Designing a minibinder for a Sanguibacter response regulator receiver domain-containing protein

Target sequence: MAGSALGGSHPSAQGPAVVVIEDDADIRALIHSVLVRGGLQVHIARCGLEGLALVATVRPALVTLDVGLPDIDGYEVLRRLRADPRNGDLPVLLLSARSQEEELTETCAFLAKPFRARELRATVAGLIAAQPSPPAA

Starting binder, 63 residues: SNSDEEVDLTQEINGRRLTQRVPVRFYRIIKSRLEESSVVSYADFVLFIDRILDELEAEEAAQ

The predicted pose of the binder on its target:
Amino acid sequence: MAGSALGGSHPSAQGPAVVVIEDDADIRALIHSVLVRGGLQVHIARCGLEGLALVATVRPALVTLDVGLPDIDGYEVLRRLRADPRNGDLPVLLLSARSQEEELTETCAFLAKPFRARELRATVAGLIAAQPSPPAA
Amino acid sequence: SNSDEEVDLTQEINGRRLTQRVPVRFYRIIKSRLEESSVVSYADFVLFIDRILDELEAEEAAQ
Repeated sequence: MAGSALGGSHPSAQGPAVVVIEDDADIRALIHSVLVRGGLQVHIARCGLEGLALVATVRPALVTLDVGLPDIDGYEVLRRLRADPRNGDLPVLLLSARSQEEELTETCAFLAKPFRARELRATVAGLIAAQPSPPAA
Repeated sequence: SNSDEEVDLTQEINGRRLTQRVPVRFYRIIKSRLEESSVVSYADFVLFIDRILDELEAEEAAQ
């Protein structure tokens, strides 16, 4: 098994788990498809609070996080994730409909919507493969 | 004129205006295939374009 590599939904694939926090059903379906094809074990949340709960139980290797969520925005989700020491070095990919300066931690990447599937695939693969020393911990 | 030059490809699907940047050299091919396709959602649109780009680039590299 490609340990740091991406695992699919197949029983023999034990790839990294990813939590996807996204309220738009179409964008959620796209992200799910791209990440499953990349061999990741994908877990879906439709809002920020659901996402926080899911991260706590799944303990993923990566979170993709929409900034524009219906309950709390993605920056607040990120702040709450980082408040838990167990998530201090968890890589987060922020997705936003509008680009702005993102002066966040080194474990936080940014991808503007609309994005191409190859951009998502490459960015996520890079974040997982980098498995870096945690800059926050 | 170069392979890195891109252009916006815009499609209206279910009243939603969707845009993706694609290489200029593939624009007409992608647009033609979209017209023949049954793309009905944002995810389908994005995945369709990504798939076509992969195919066209692979064909180009084989030449």

The site combines a helical surface of the target, including Asp26, Ala29 and Leu30, with a loop from Pro114 to Arg116 that leads into helical Ala117 and Arg118. The binder meets it mainly with its second strand and second helix. All structures and binding effects here are computed predictions, not measurements. Each design is made from, and compared with, the best so far, called the working design.

1. What happens when binder Arg16 goes to Tyr and Gln20 to Val, both in the second strand? The predicted effect is negative. Arg16 formed salt bridges with target Asp24 and Asp26, while Gln20 hydrogen-bonded to the backbone of target Phe115 and lay against Arg116. The variant cannot be placed reliably, and either substitution could be responsible.

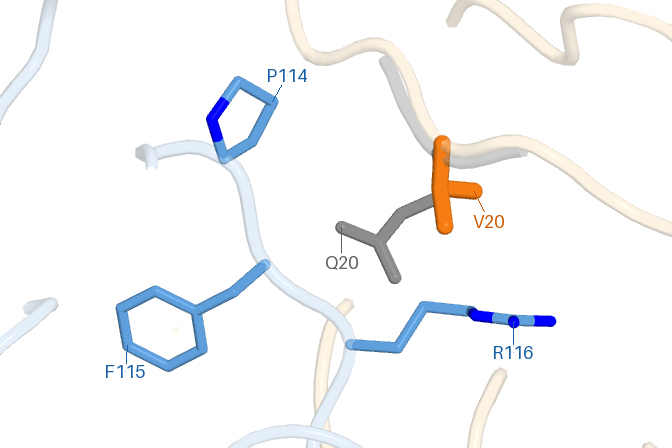
Gln20 to Val, overlaid on the earlier pose near Pro114, Phe115 and Arg116, with the old side chain gray, the new one orange and target residues blue, as in all close-ups. Only one of the repeated predictions is pictured each time, with dashes for its possible hydrogen bonds; only those that persist from model to model count as bonds in the text.

2. Does changing binder Arg21 to Met, in the same strand, make a difference? The modelled interface is essentially unchanged. Arg21 sat near the like charge of target Arg116, which neutral Met only grazes. Removing that possible repulsion brings no clear benefit, so Arg21 stays.

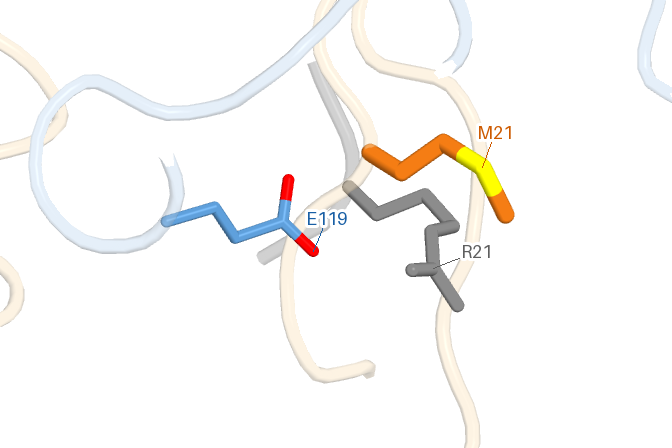
Arg21 to Met, with target Glu119.

3. How does the binder fare with Gln20 to Arg? There is a large predicted gain, and this becomes the working design. Arg20 keeps the hydrogen bond to the backbone of target Phe115 but no longer rests on Arg116, and the pose shifts. Binder Asp50 now packs and forms a salt bridge with target Arg116, and hydrogen-bonds to the Ala117 backbone. Binder Glu6, Arg16 and Val46 lose contacts with target Arg116, Asp24 and Ala117, respectively. The benefit plausibly comes from this reseating.

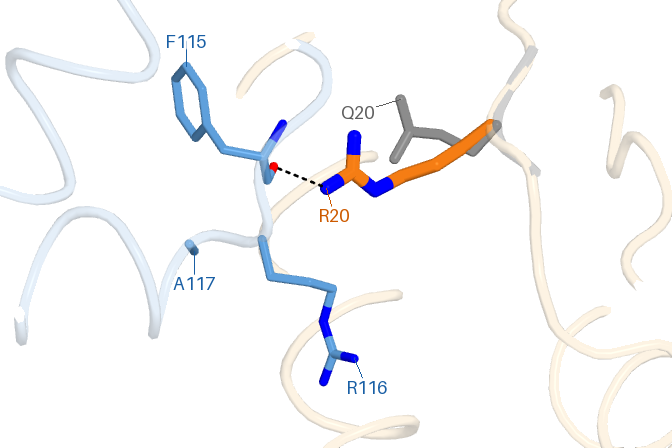
Gln20 to Arg near target Phe115, Arg116 and Ala117, with the old binder overlaid on the new pose.

4. What follows from Leu47 to Phe in the binder's second helix? The design is far less likely to bind, by the model. Leu47 packed against target Leu30, whereas the Phe variant has no dependable pose. Both side chains are hydrophobic, which suggests that shape matters here too.

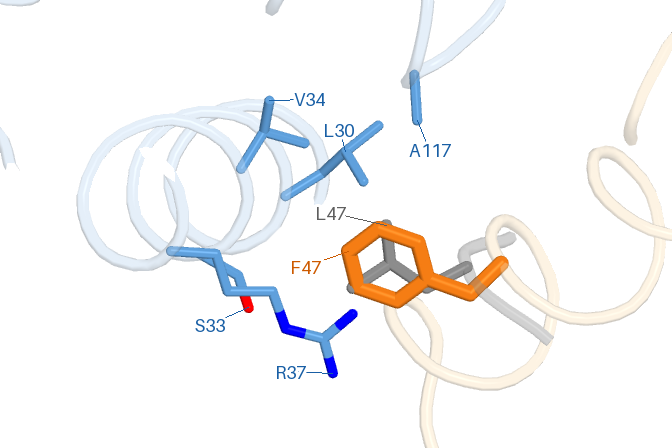
Leu47 to Phe, with target Leu30, Ser33, Val34, Arg37 and Ala117.

5. What is the effect of binder Arg20 to Phe? The modelled interface deteriorates sharply. The ring packs on target Pro114 and Phe115, but the hydrogen bond to Phe115 disappears. Binder Asp50 trades the backbone of target Ala117 for that of Arg118, and binder Glu57 loses a salt bridge with Arg116. Hydrophobic packing apparently cannot replace what Arg provides.

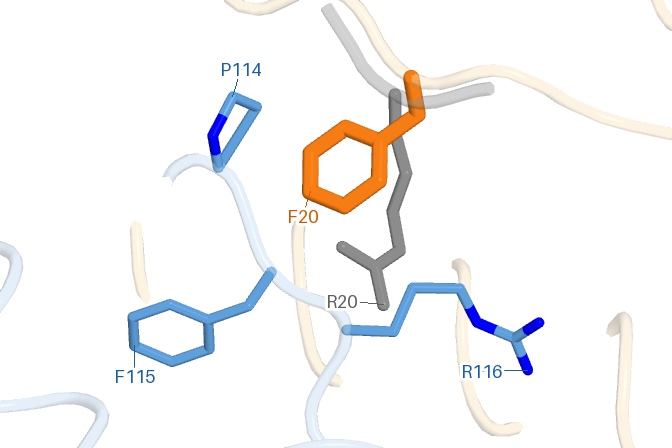
Arg20 to Phe near target Pro114, Phe115 and Arg116, with the old binder overlaid on the new pose.

6. What about binder Leu53 to Glu with Asp54 to Lys, both in the second helix? The predicted loss is large. Leu53 lay against target Arg116, and Asp54 formed salt bridges with Arg116 and Arg118. No reliable pose remains. Lys would bring positive charge toward those arginines, a likely penalty, though its effect cannot be separated from that of Glu53.

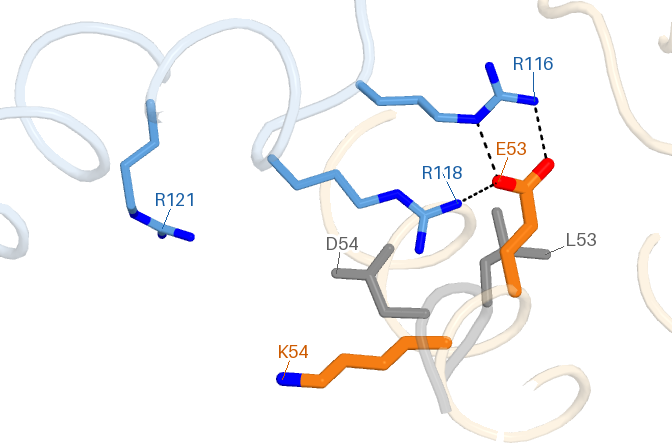
Leu53 to Glu and Asp54 to Lys, with target Arg116, Arg118 and Arg121.

7. How do binder Arg21 to Pro, in the strand, and Ala43 to Val, in the helix, perform together? The predicted effect is positive, and both enter the working design. Arg21 had no stable target contact by this stage, whereas Pro21 packs on target Pro114. Val43 meets target Ala29 and Leu30 as Ala did, but with more nonpolar surface. Either or both could supply the gain.

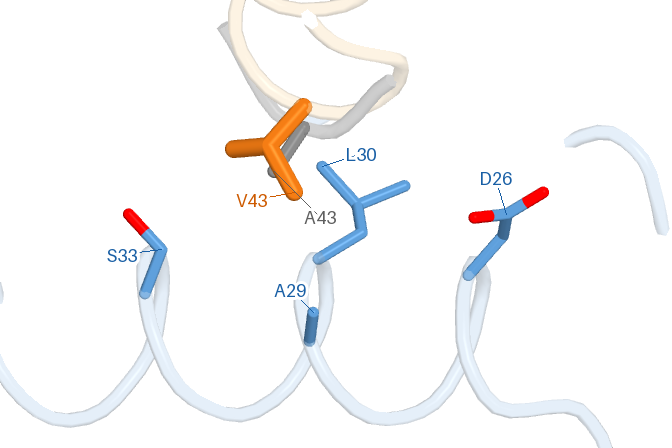
Ala43 to Val, with target Asp26, Ala29, Leu30 and Ser33.

8. What does Tyr42 to Phe do in the binder's second helix? The design is about as likely to bind, by the model. Phe keeps the packing on target Asp26 and Leu30 and also touches Ile27. The hydroxyl seems dispensable, but Tyr42 stays.

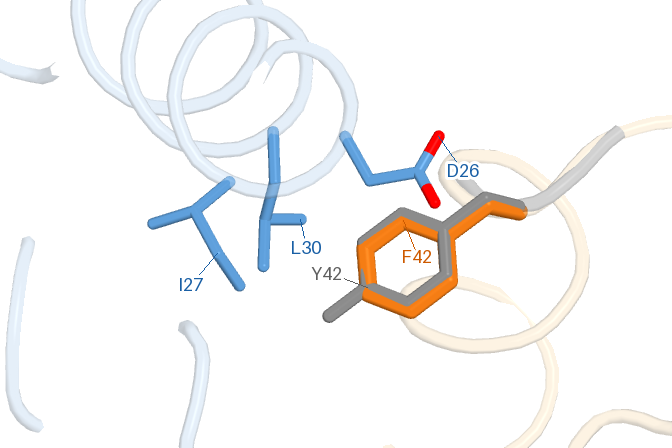
Tyr42 to Phe, with target Asp26, Ile27 and Leu30.

9. What results from binder Arg20 to Gln together with Ile49 to Val in the helix? The predicted effect is strongly negative. Neither Ile49 nor Val49 holds a steady target contact, and Gln20 still hydrogen-bonds to target Phe115. However, binder Asp50 loses its bond to the target Ala117 backbone, and binder Asp54 stops packing on Arg118. This pair alone cannot show which substitution is responsible.

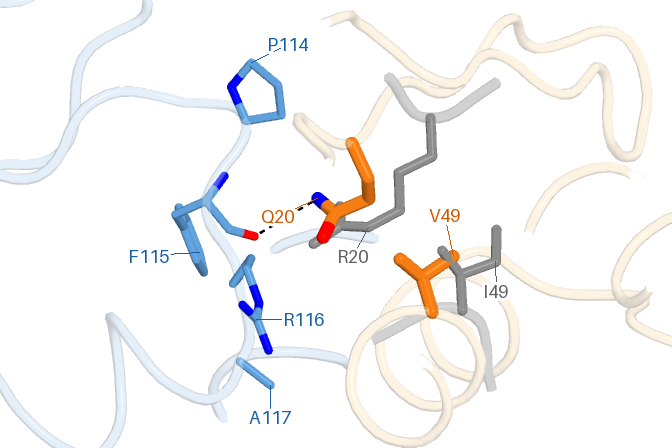
Arg20 to Gln and Ile49 to Val, with target Pro114, Phe115, Arg116 and Ala117.

10. And binder Arg20 to Gln by itself? This also gives a large predicted loss. Gln keeps the bond to target Phe115 and leans on Arg116. Binder Pro21 moves from target Pro114 to Arg116, while binder Asp50 stops packing on Arg116 and swaps the Ala117 backbone for that of Arg118. A hydrogen bond from position 20 is evidently not enough; Arg seems to favor a better arrangement of the surrounding contacts.

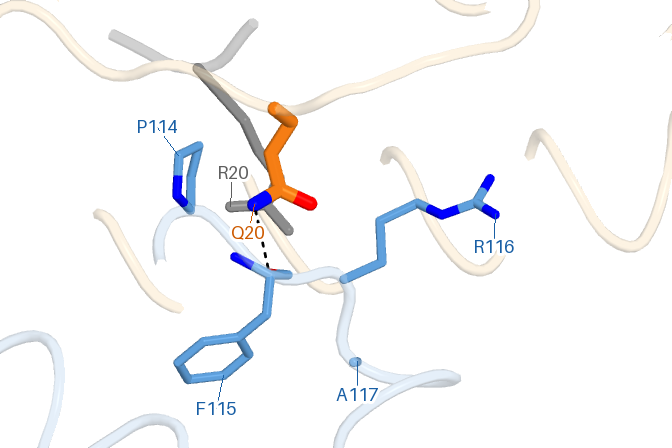
Arg20 to Gln, with target Pro114, Phe115, Arg116 and Ala117.

11. How does the model respond to binder Asp54 to Ile? The modelled interface deteriorates greatly. Ile cannot make the salt bridges that Asp formed with target Arg116 and Arg118, and the binder's placement becomes uncertain. This lone substitution suggests that negative charge here is important.

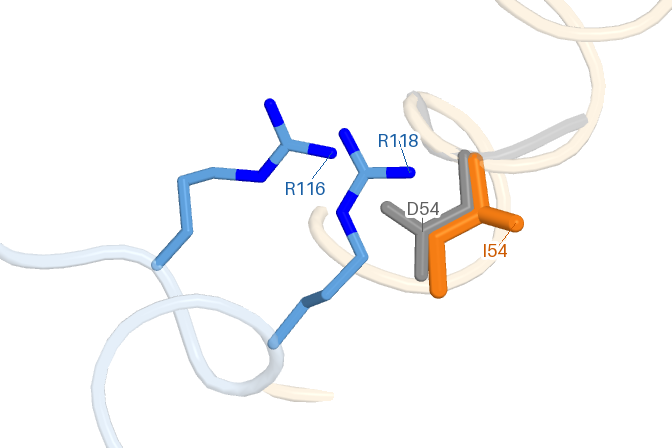
Asp54 to Ile, overlaid on the earlier pose near target Arg116 and Arg118.

12. What comes of Glu6 to Ile in the binder's first strand? The predicted effect is neutral, and Glu6 stays. Its original salt bridge with target Arg116 was lost when Arg20 arrived, and neither Glu nor Ile now engages the target consistently.

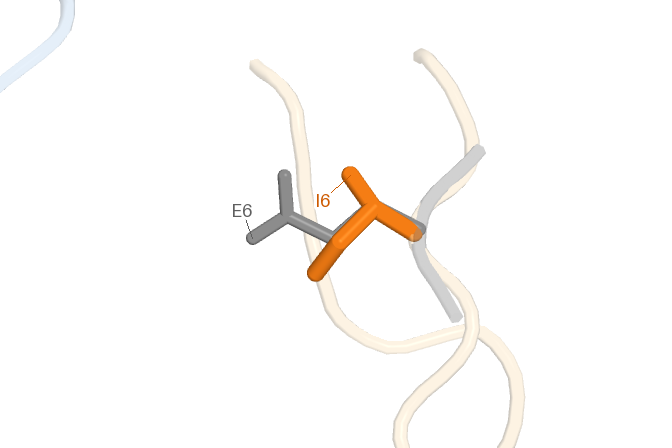
Glu6 to Ile, with no target residue close enough to draw.

13. What if binder Arg20 to Gln is combined with Tyr42 to Phe? Binding is far less likely, by the model. Gln20 only brushes the target loop, Phe42 packs on target Asp26 but leaves Leu30, and binder Arg16 loses its salt bridge with Asp26. New loop contacts from binder Leu9 and Pro21 do not compensate. Given how each substitution behaved alone, Gln20 is the likelier cause.

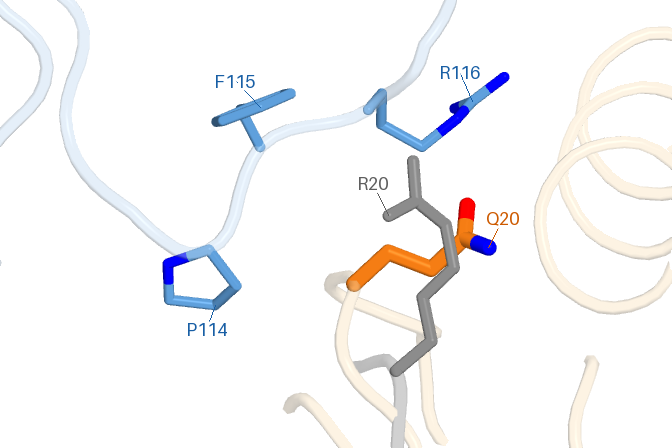
Arg20 to Gln near target Pro114, Phe115 and Arg116, with the old binder overlaid on the new pose.

14. How do binder Leu47 to Arg and Leu53 to Ile fare? The predicted loss is large. The leucines rested on target Leu30 and Arg116, respectively, and the variant has no trustworthy pose. Arg may suit nonpolar Leu30 poorly and be repelled by nearby target Arg37, but Ile53 could also contribute.

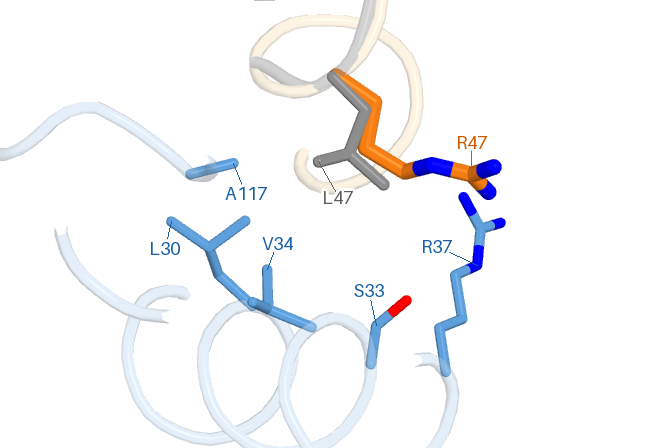
Leu47 to Arg, overlaid on the earlier pose near target Leu30, Val34 and Arg37.

15. What happens with binder Arg16 to Ile in the strand and Glu57 to Ile in the helix? The predicted effect is strongly negative. Their salt bridges with target Asp26 and Arg116, respectively, vanish: Ile16 has no stable contact and Ile57 merely grazes Arg116. Binder Asp50 also loses its salt bridge with Arg116. Lost charge pairing is a reasonable explanation, though neither position is tested alone.

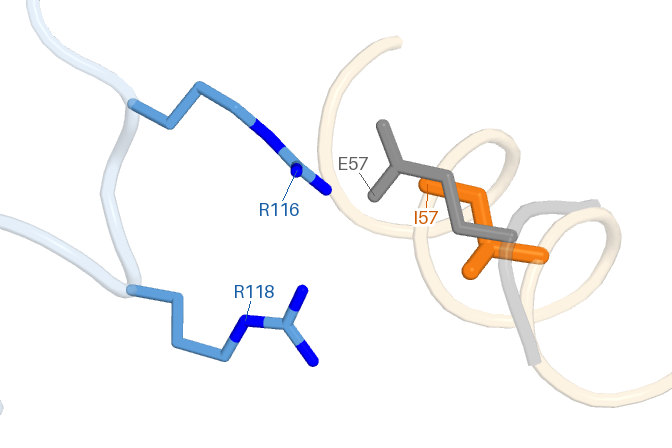
Glu57 to Ile, with target Arg116 and Arg118.

16. What is the outcome of binder Tyr42 to Gln with Leu47 to Ile? The modelled interface deteriorates severely. Both original residues packed on target Leu30, and the variant cannot be positioned with confidence. Gln removes an aromatic surface and Ile branches closer to the backbone, so either might disturb that packing.

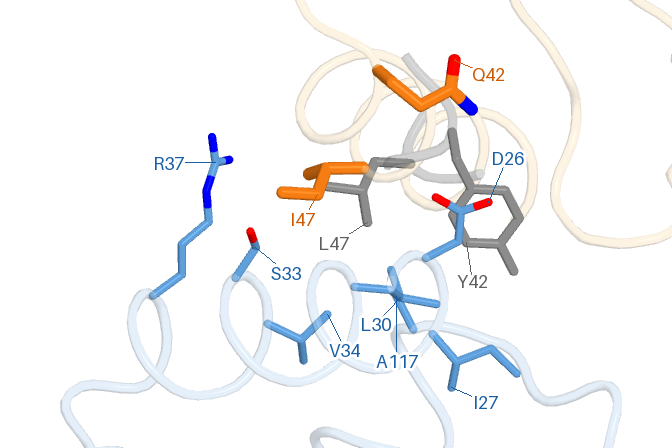
Tyr42 to Gln and Leu47 to Ile, with target Asp26, Ile27, Leu30 and Val34.

17. What about binder Leu47 to Trp with Asp54 to Trp? The design is much less likely to bind, by the model. Bulky rings replace the leucine on target Leu30 and the acid paired with target Arg116 and Arg118, and no convincing pose emerges. This agrees with the single substitutions at both positions, without showing which matters more.

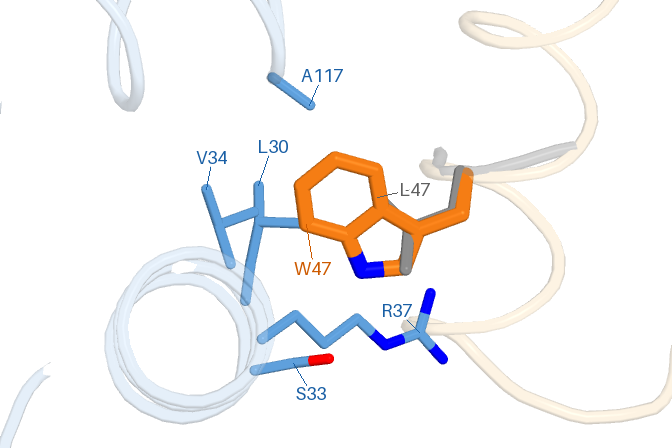
Leu47 to Trp, overlaid on the earlier pose near target Leu30, Val34 and Arg37.

18. How does binder Leu53 to Phe compare with the working design? It gives a predicted loss. Phe packs on target Arg116 as Leu did, but binder Asp50 loses its salt bridge to that arginine. The ring may interfere with the neighboring charge pair, and Leu53 stays.

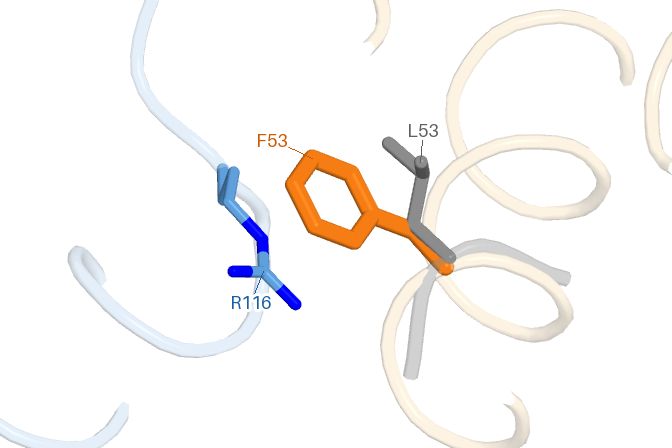
Leu53 to Phe, with target Arg116.

The best design overall is design 7, which carries Gln20 to Arg, Arg21 to Pro and Ala43 to Val. Its interface is modelled with confidence, and it is predicted to be far more likely to bind than the starting binder.

Final sequence: SNSDEEVDLTQEINGRRLTRPVPVRFYRIIKSRLEESSVVSYVDFVLFIDRILDELEAEEAAQ

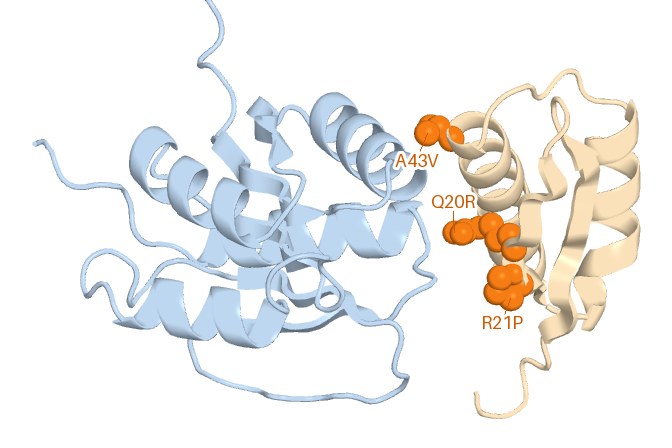
The final complex, with the target pale blue, the binder pale orange and side chains that differ from the start shown as orange spheres.

For this target, the predictions favor Arg at binder position 20, hydrogen-bonded to the backbone of target Phe115; Gln and Phe serve far less well. They favor nonpolar packing on target Leu30 from binder Tyr42, Val43, Val46 and Leu47, with Phe an acceptable alternative at 42. Binder Pro21 adds packing on target Pro114, although its benefit is seen only together with Val43.

They also favor complementary charges: binder Asp50, Asp54 and Glu57 facing target Arg116, Asp54 also reaching Arg118, and binder Arg16 facing target Asp26. Of these, only Asp54 is tested alone. Binder Leu53 supplies packing on Arg116 alongside the acids. By the model, the changes to avoid are replacing Arg20, removing the acid at 54, and putting an aromatic ring in place of Leu47 or Leu53.